Designing an antibody Fv against the ribonuclease P protein component

The target is the ribonuclease P protein component from Eubacteriales: MKFTTSLKKNHEFKRVYTRGKSVASSHVVLYCLKNGYNANRLGITVGSKVGNAVIRNRVRRRLKEIYRISEDMFSKGWDLVLVSRVRAGEADFKEIRSDFLQVAAKLGLVKQPGLKKEC

The starting antibody Fv is: VH: QVKLVQSGAEVKKPGASVKVSCKASGYTLIDHDYAWVRQAPGQGLEWIGEIIAVDGSANYAQKFQGRATMTADTSTSTVYMELSSLRSEDTAVYYCARVHHIFEYFEVWGQGTTVTVSS VL: DIQMTQSPSSLSASVGDRVTITCQASQDIDDNLNWYQQKPGKAPKLLIYYADDLASGVPSRFSGSGSGTDYTFTISSLQPEDIATYYCQQSYSYPDTFGGGTKVEIK

This is the structural model for those sequences.
């Protein structure tokens, strides 16, 4: 992670999912809330209905990795909560990643694609 | 302004089917999941099942497996529950509810639809 | 399926009394326990989620506690408008299941 740390405390998660904006897909929901810093914070939640502990841990690792490989695309200044939906327990990595990128784009969290051309 | 509005009361004979509608307004239907819960006269709440509106997959209580069918129609922002082979024991108020993404409690309820099955 | 045993099935108390309702799950549900209030002729209303979190707009006299298999719902000072039936619901695994309900009446 280059500019992202973890959300750690329950009240930090609660603030994001109660006050933030969200977009859902088949496999994930992404919540976002402006934080006022030049950095991001990421919380990951995998619900009990996703599967047993082995399945939930695998999904959590995949979600973390999906964000990590995409971090450079993200605008800074956001507290994020990334939630697995039930279908994520049986999905391929690429399906989950595709959904993640789609919801992030819909929330306006992805940087403008033309920045490099203007350099 | 976020709300669920259900179809009107139904009177059916044993052996018939009923299809209850639940129209979502104030938000995008497929961003959420929906539960159906019923309550027989003088009785408690009974979970029938849940539909994941984005892909139409559903989970049913064993008691209703094979008799209940849940569907979603994005063009009308409506979810449906159809119950076949009706019996007098199916006389109840049928509720739809929007399911919270994280804690899976029922955050928004429809007003209920009374279904009466009489011989 | 997870069975939810809710006690008592009914109670009668005076205004101002402390009211306590319990739910016991047939297995550990990891705080995935929600409480609803239902008044006659109305849909249920969420009061408490995740065992002890108060839903938005719910008066502070309502509270939840517990963990594992044993959960408690409390009204610290019963009010006339609290006449209702209360239900617990586990959201830990499919199928979701409700407790049998507790009818609360004023003496």
């Amino acid at each position: 992670m280059k500019f992202t740390t973890s959300l750690k405390k329950n009240h930090e998660f609660k603030r994001v999912y109660t006050r933030g904006k969200s977009v859902a897909s088949s496999h994930v929901v992404l919540y976002c809330l402006k934080n006022g810093y030049n950095a991001n914070r990421l919380g990951i939640t995998v619900g009990s209905k996703v599967g047993n502990a082995v399945i939930r841990n695998r999904v959590r690792r995949r979600l973390k990795e999906i964000y990590r490989i995409s971090e450079d695309m993200f605008s800074k200044g956001w507290d994020l909560v990334l939630v697995s939906r039930v279908r994520a327990g049986e999905a391929d990595f690429k399906e989950i990643r595709s959904d993640f990128l789609q919801v992030a784009a819909k929330l306006g969290l992805v940087k403008q694609p033309g920045l490099k051309k203007e350099c | 302004q976020v709300k669920l509005v259900q179809s009107g009361a139904e009177v059916k004979k044993p052996g018939a089917s009923v299809k209850v509608s639940c129209k979502a307004s104030g938000y995008t239907l497929i961003d959420h999941d929906y539960a159906w819960v019923r309550q027989a006269p003088g009785q408690g709440l009974e979970w029938i099942g849940e539909i994941i509106a984005v892909d139409g997959s559903a989970n049913y209580a064993q008691k209703f497996q094979g008799r209940a069918t849940m569907t979603a129609d994005t063009s009308t922002s409506t979810v449906y529950m159809e119950l076949s082979s009706l019996r007098s024991e199916d006389t109840a108020v049928y509720y739809c509810a929007r399911v919270h993404h994280i804690f899976e409690y029922f955050e928004v309820w429809g007003q209920g639809t009374t279904v009466t099955v009489s011989s | 399926d997870i069975q939810m045993t809710q006690s008592p099935s009914s109670l009668s108390a005076s205004v101002g009394d402390r009211v306590t309702i319990t739910c016991q799950a047939s297995q550990d549900i990891d705080d995935n326990l929600n409480w609803y209030q239902q008044k006659p002729g109305k849909a249920p209303k969420l009061l408490i989620y995740y065992a002890d979190d108060l839903a938005s707009g719910v008066p502070s006299r309502f509270s939840g506690s517990g963990s594992g298999t044993d959960y408690t719902f409390t009204i610290s000072s019963l009010q006339p408008e609290d006449i209702a039936t209360y239900y617990c619901q586990q959201s830990y695994s499919y199928p979701d299941t409700f407790g049998g309900g507790t009818k609360v009446e004023i003496k």

Residues are numbered sequentially along each chain, not by an antibody scheme. Binder residues are labelled VH or VL, and unlabelled numbered residues belong to the target.

The site combines positive charges with a hydrophobic patch. Initially, salt bridges join VH Asp33 to Arg85, VH Asp55 to Arg87, VL Asp53 to Lys14, and both VH Glu104 and VL Asp96 to Lys49, while CDR-H3 rests on Tyr17, Val29 and Val83. Every structure and binding outcome here is computed, not measured.

1. Q: What does VL Y94D do in CDR-L3?
A: Predicted affinity is lower than for the starting design, which remains the current lead. The tyrosine lies against Lys49, and aspartate keeps that contact while adding a salt bridge. With two acidic partners already at this lysine, the ring may be worth more than another charge.

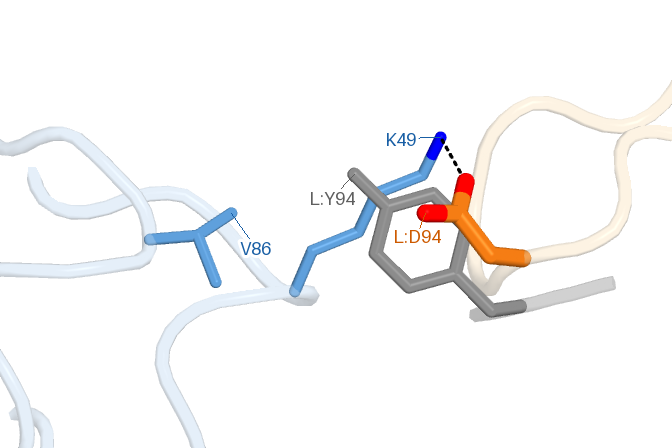
VL Y94D is shown with Lys49 and Val86, the old side chain in gray, the new in orange and target residues in blue. In every panel, a dashed line is a polar contact in that particular model; the discussion ignores those that don't recur across predictions.

2. Q: How does VL Y94S compare with the current lead?
A: It is predicted to bind more weakly. The small serine only grazes Lys49, suggesting that the tyrosine's broad surface matters.

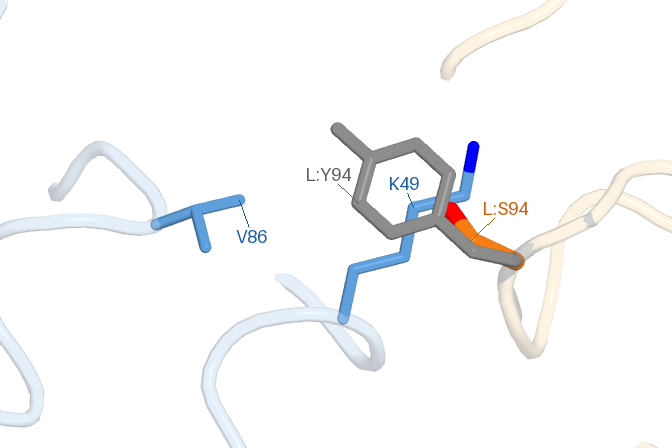
VL Y94S appears beside Lys49 and Val86.

3. Q: What follows from VH F103W in CDR-H3?
A: Predicted affinity is about the same, so phenylalanine stays. Either ring rests against Tyr17, and a new contact between VH Ile102 and Thr45 brings no evident benefit.

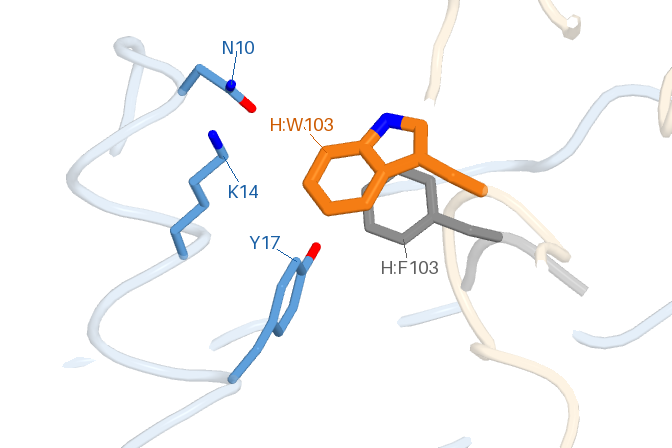
VH F103W is drawn with Asn10, Lys14 and Tyr17.

4. Q: What is the effect of VL S91N in CDR-L3?
A: It is expected to reduce affinity sharply. Serine lightly brushes Ser48 and Lys49. Asparagine may be too large here, but the variant has no reliable modelled complex to confirm this.

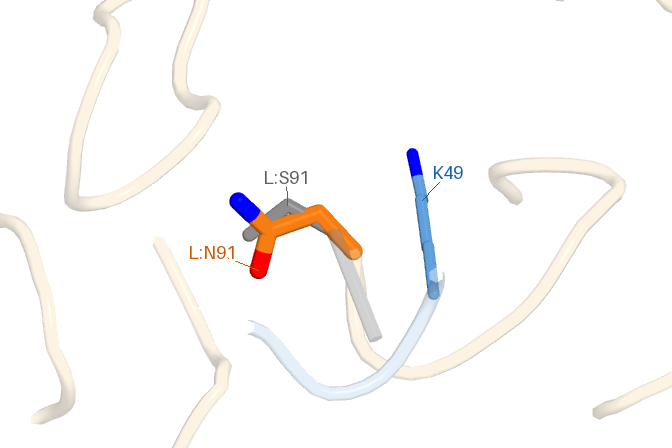
VL S91N is shown near Lys49.

5. Q: How does VH H101Y fare in CDR-H3?
A: Predicted affinity is lower. Histidine sits against Val29, whereas tyrosine also reaches Ala24 and Arg85. These wider contacts do not explain the loss.

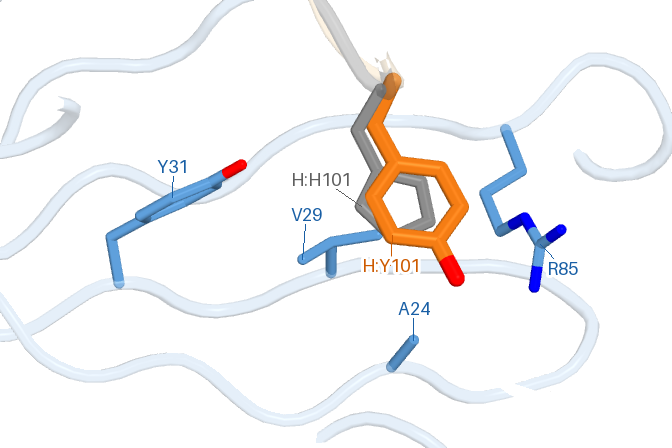
VH H101Y appears with Ala24, Val29, Tyr31 and Arg85.

6. Q: What happens with VH D31N in CDR-H1?
A: The design is predicted to bind more tightly and becomes the current lead. Aspartate scarcely reaches Ala24, while asparagine hydrogen-bonds to its backbone and lies against Val23. An amide can donate a hydrogen bond where a carboxylate cannot, which probably suits this stretch of target strand.

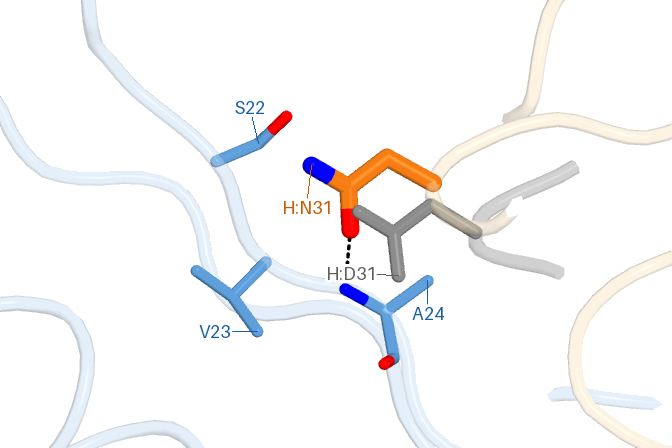
VH D31N is shown alongside Ser22, Val23 and Ala24.

7. Q: What comes of combining VH I102V/E104K with VL Y49W/D96R?
A: Predicted affinity is far lower, and the complex cannot be modelled with confidence. In the current lead, VH Ile102 contacts Tyr17 and Val83, framework VL Tyr49 hydrogen-bonds to Lys14, and both acids pair with Lys49. Turning those acids positive plausibly repels the lysine, although the round isolates no single substitution.

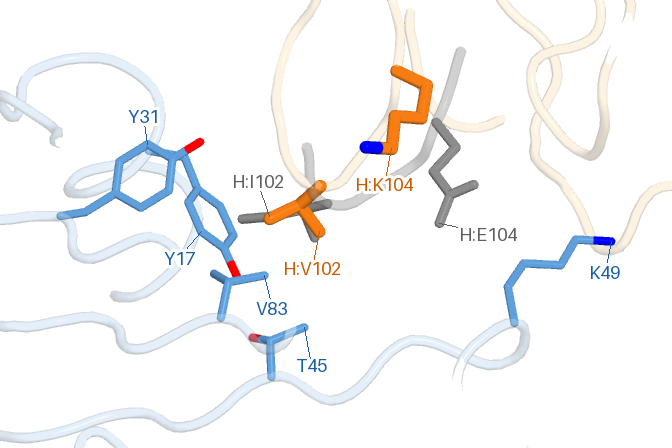
VH I102V/E104K is drawn with Tyr17, Tyr31, Thr45, Lys49 and Val83.

8. Q: How does VH I30E with VL S91A/Y92H/D96G perform?
A: The combination is expected to reduce affinity. VH position 30 still grazes Ala24, VL position 91 still brushes Ser48 and Lys49, and VL His92 preserves the packing and backbone hydrogen bond with Ser48. VL Gly96 gives up the salt bridge to Lys49, a likely but unproven cause.

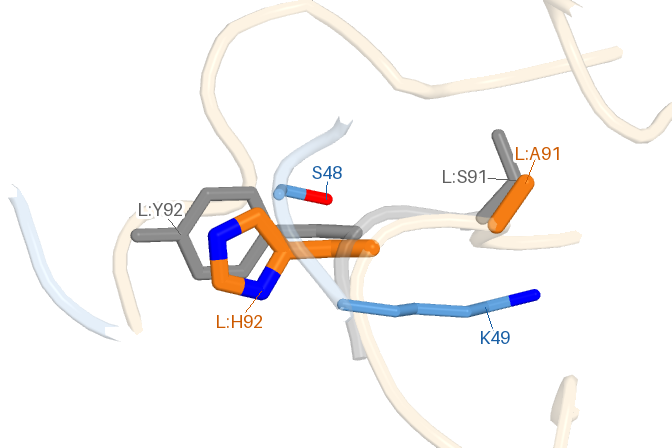
VL S91A/Y92H appears with Ser48 and Lys49.

9. Q: What does VH D55F do in CDR-H2?
A: This variant is predicted to bind more weakly. Aspartate hydrogen-bonds to Ser26 and pairs with Arg87, whereas phenylalanine leans on His27 and Arg87. Nearby contacts shift too: VH Ser57 gains a hydrogen bond to Arg87, and VH Asn31 loses its bond to Ala24. The new contacts apparently cannot replace the acid's polar ones.

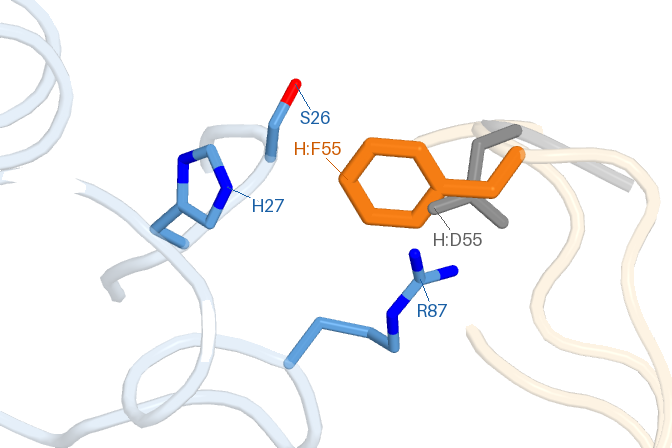
VH D55F is shown with Ser26, His27 and Arg87, the old binder overlaid on the new pose.

10. Q: What is the result of VH D33Y in CDR-H1?
A: Predicted affinity is much lower. No dependable binding arrangement emerges, but a neutral tyrosine cannot keep the salt bridge to Arg85, and its bulk may add to the cost.

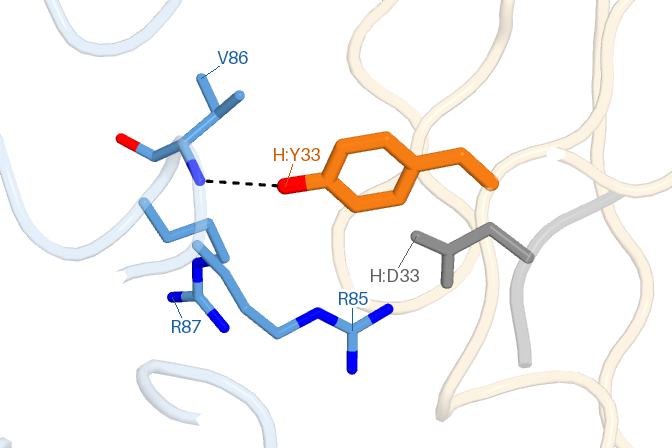
VH D33Y is drawn near Arg85, Val86 and Arg87.

11. Q: And VH D33E?
A: It is expected to reduce affinity. The salt bridge to Arg85 survives, VH Glu50 gains one to Lys49, and VH Asn31 adds a backbone hydrogen bond to Arg85. However, VH Val54 loses its packing against Ser25, and VH Asp55 its hydrogen bond to Ser26. The longer acid may nudge CDR-H2 away from that target loop.

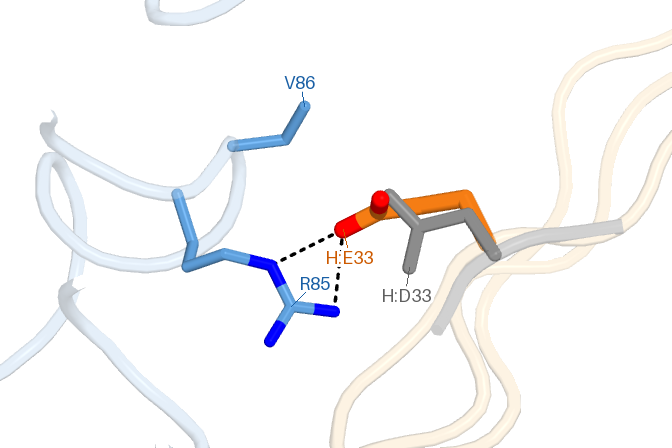
VH D33E appears with Arg85 and Val86, the old binder overlaid on the new pose.

12. Q: How does VH D55I fare?
A: The design is predicted to bind far more weakly. Its placement on the target is uncertain, but isoleucine's side chain can supply neither the hydrogen bond to Ser26 nor the charge for Arg87, which probably contributes.

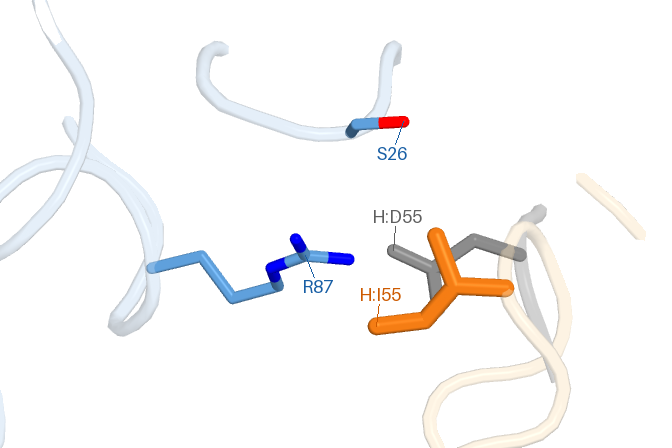
VH D55I is shown beside Ser26 and Arg87.

13. Q: What about VH D55W?
A: Predicted affinity is far lower. Like phenylalanine, tryptophan trades the aspartate's polar bonds for packing against His27 and Arg87, while VH Val54 shifts from Ser25 to Ser26. Losses with three different hydrophobic residues suggest that this position depends on its small acid.

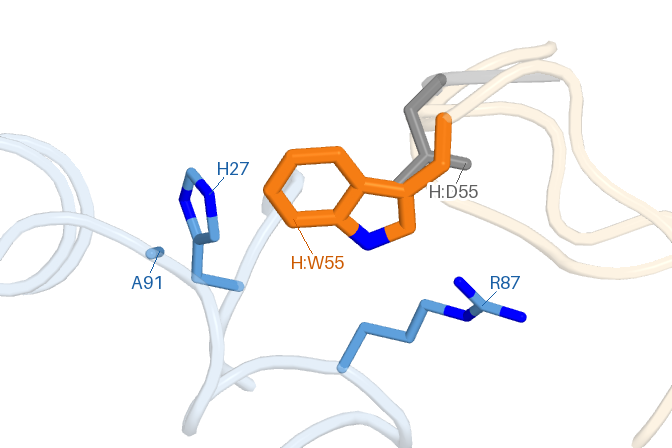
VH D55W is drawn with His27, Arg87 and Ala91, the old binder overlaid on the new pose.

14. Q: What follows from VL Y94T?
A: The substitution is expected to reduce affinity. Threonine makes only glancing contact with Lys49, and new packing between VH Ile52 and Arg85 does not appear to compensate. As with aspartate and serine, losing the ring is the likely cost.

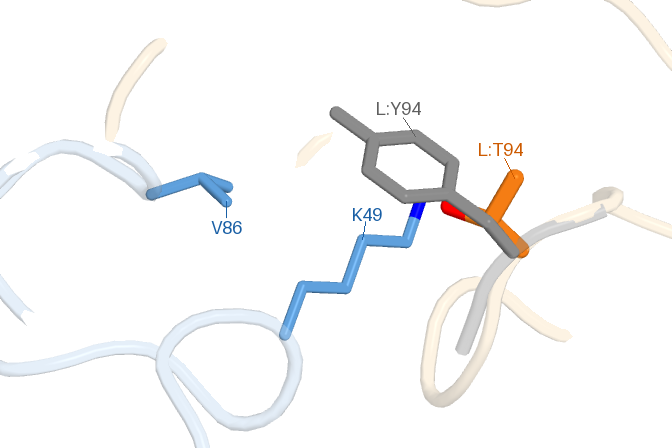
VL Y94T appears next to Lys49 and Val86.

15. Q: What is the effect of VH N31R?
A: Binding is predicted to be much weaker. Arginine keeps a hydrogen bond to the Ala24 backbone and adds one from its own backbone to Arg85. However, it gives up the packing on Val23 and comes close to Lys106, where like charges probably repel.

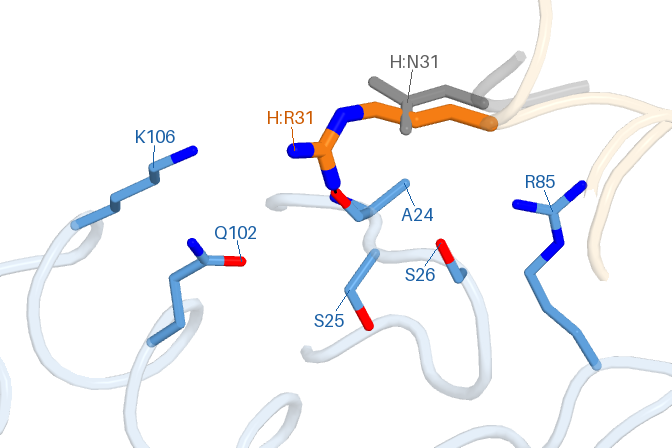
VH N31R is shown with Ala24, Arg85 and Lys106, the old binder overlaid on the new pose.

16. Q: What does VH H100F do in CDR-H3?
A: Predicted affinity is higher, and the substitution joins VH D31N in the current lead. Both rings lie against Tyr17, so the contacts alone do not explain the gain. The less polar phenylalanine may be easier to bury against an aromatic neighbour.

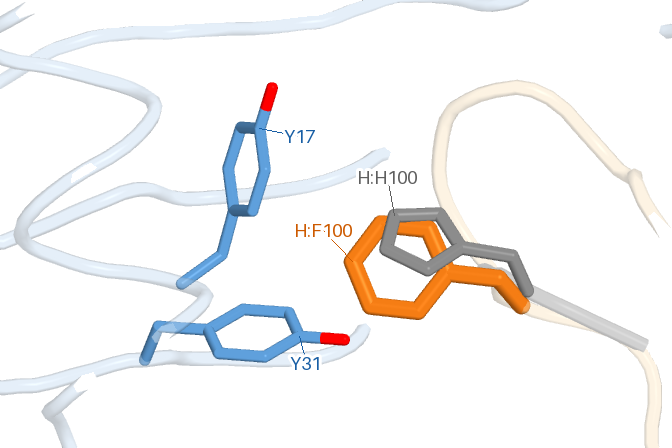
VH H100F is drawn with Tyr17 and Tyr31.

17. Q: How does VH L29F/I52Y/S57Y/F103Y compare with the current lead?
A: It is expected to enhance affinity, and all four substitutions are kept. In CDR-H2, VH Tyr52 and VH Tyr57 settle against Arg85 and Arg87 respectively, which their predecessors hardly reach. VH position 29 still lacks a steady target contact, and VH position 103 only grazes Tyr17 before and after. Elsewhere, VH Asn31 regains packing on Val23, and VL Tyr94 picks up Val86. Aromatic rings suit arginine's flat, charged end, making the CDR-H2 tyrosines plausible contributors, but none of the four is tested alone.

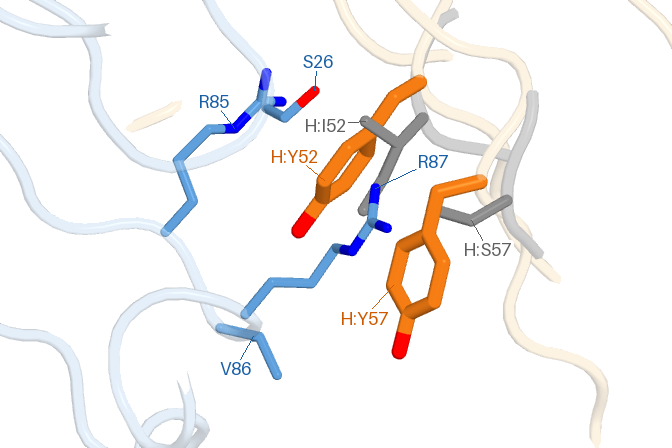
VH I52Y/S57Y appears with Ser26, Arg85, Val86 and Arg87.

The best design overall carries VH L29F/D31N/I52Y/S57Y/H100F/F103Y with an unchanged VL. It is predicted to bind far more tightly than the starting design, and its interface is modelled with confidence.

Its sequence is: VH: QVKLVQSGAEVKKPGASVKVSCKASGYTFINHDYAWVRQAPGQGLEWIGEIYAVDGYANYAQKFQGRATMTADTSTSTVYMELSSLRSEDTAVYYCARVFHIYEYFEVWGQGTTVTVSS VL: DIQMTQSPSSLSASVGDRVTITCQASQDIDDNLNWYQQKPGKAPKLLIYYADDLASGVPSRFSGSGSGTDYTFTISSLQPEDIATYYCQQSYSYPDTFGGGTKVEIK

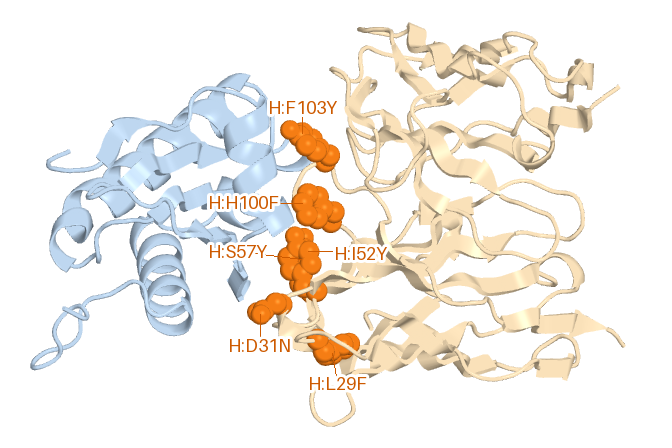
The whole final complex is shown with the target in pale blue, the binder in pale orange and side chains that differ from the start as orange spheres.

Against this target, the predictions favor acids facing the basic residues: VH Asp33 at Arg85, VH Asp55 at Arg87 and Ser26, and VH Glu104 and VL Asp96 at Lys49. The Lys49 pair is varied only alongside other substitutions, and the bridge from VL Asp53 to Lys14 is untested.

Around those charges, they favor a neutral amide at VH position 31 for the backbone of Ser22 and Ala24, phenylalanine at VH position 100 against Tyr17, and tyrosine at VL position 94 against Lys49 and Val86. VH His101 and VH Ile102 cover the rest of the hydrophobic patch, and tyrosines at VH positions 52 and 57 may help by flanking the arginines while the salt bridges stay intact.

The predictions argue against replacing the acids with hydrophobic or positive residues, lengthening VH Asp33, shrinking VL Tyr94 or placing arginine at VH position 31. They also disfavor asparagine at VL position 91 and tyrosine at VH position 101, where extra contacts come with lower predicted affinity.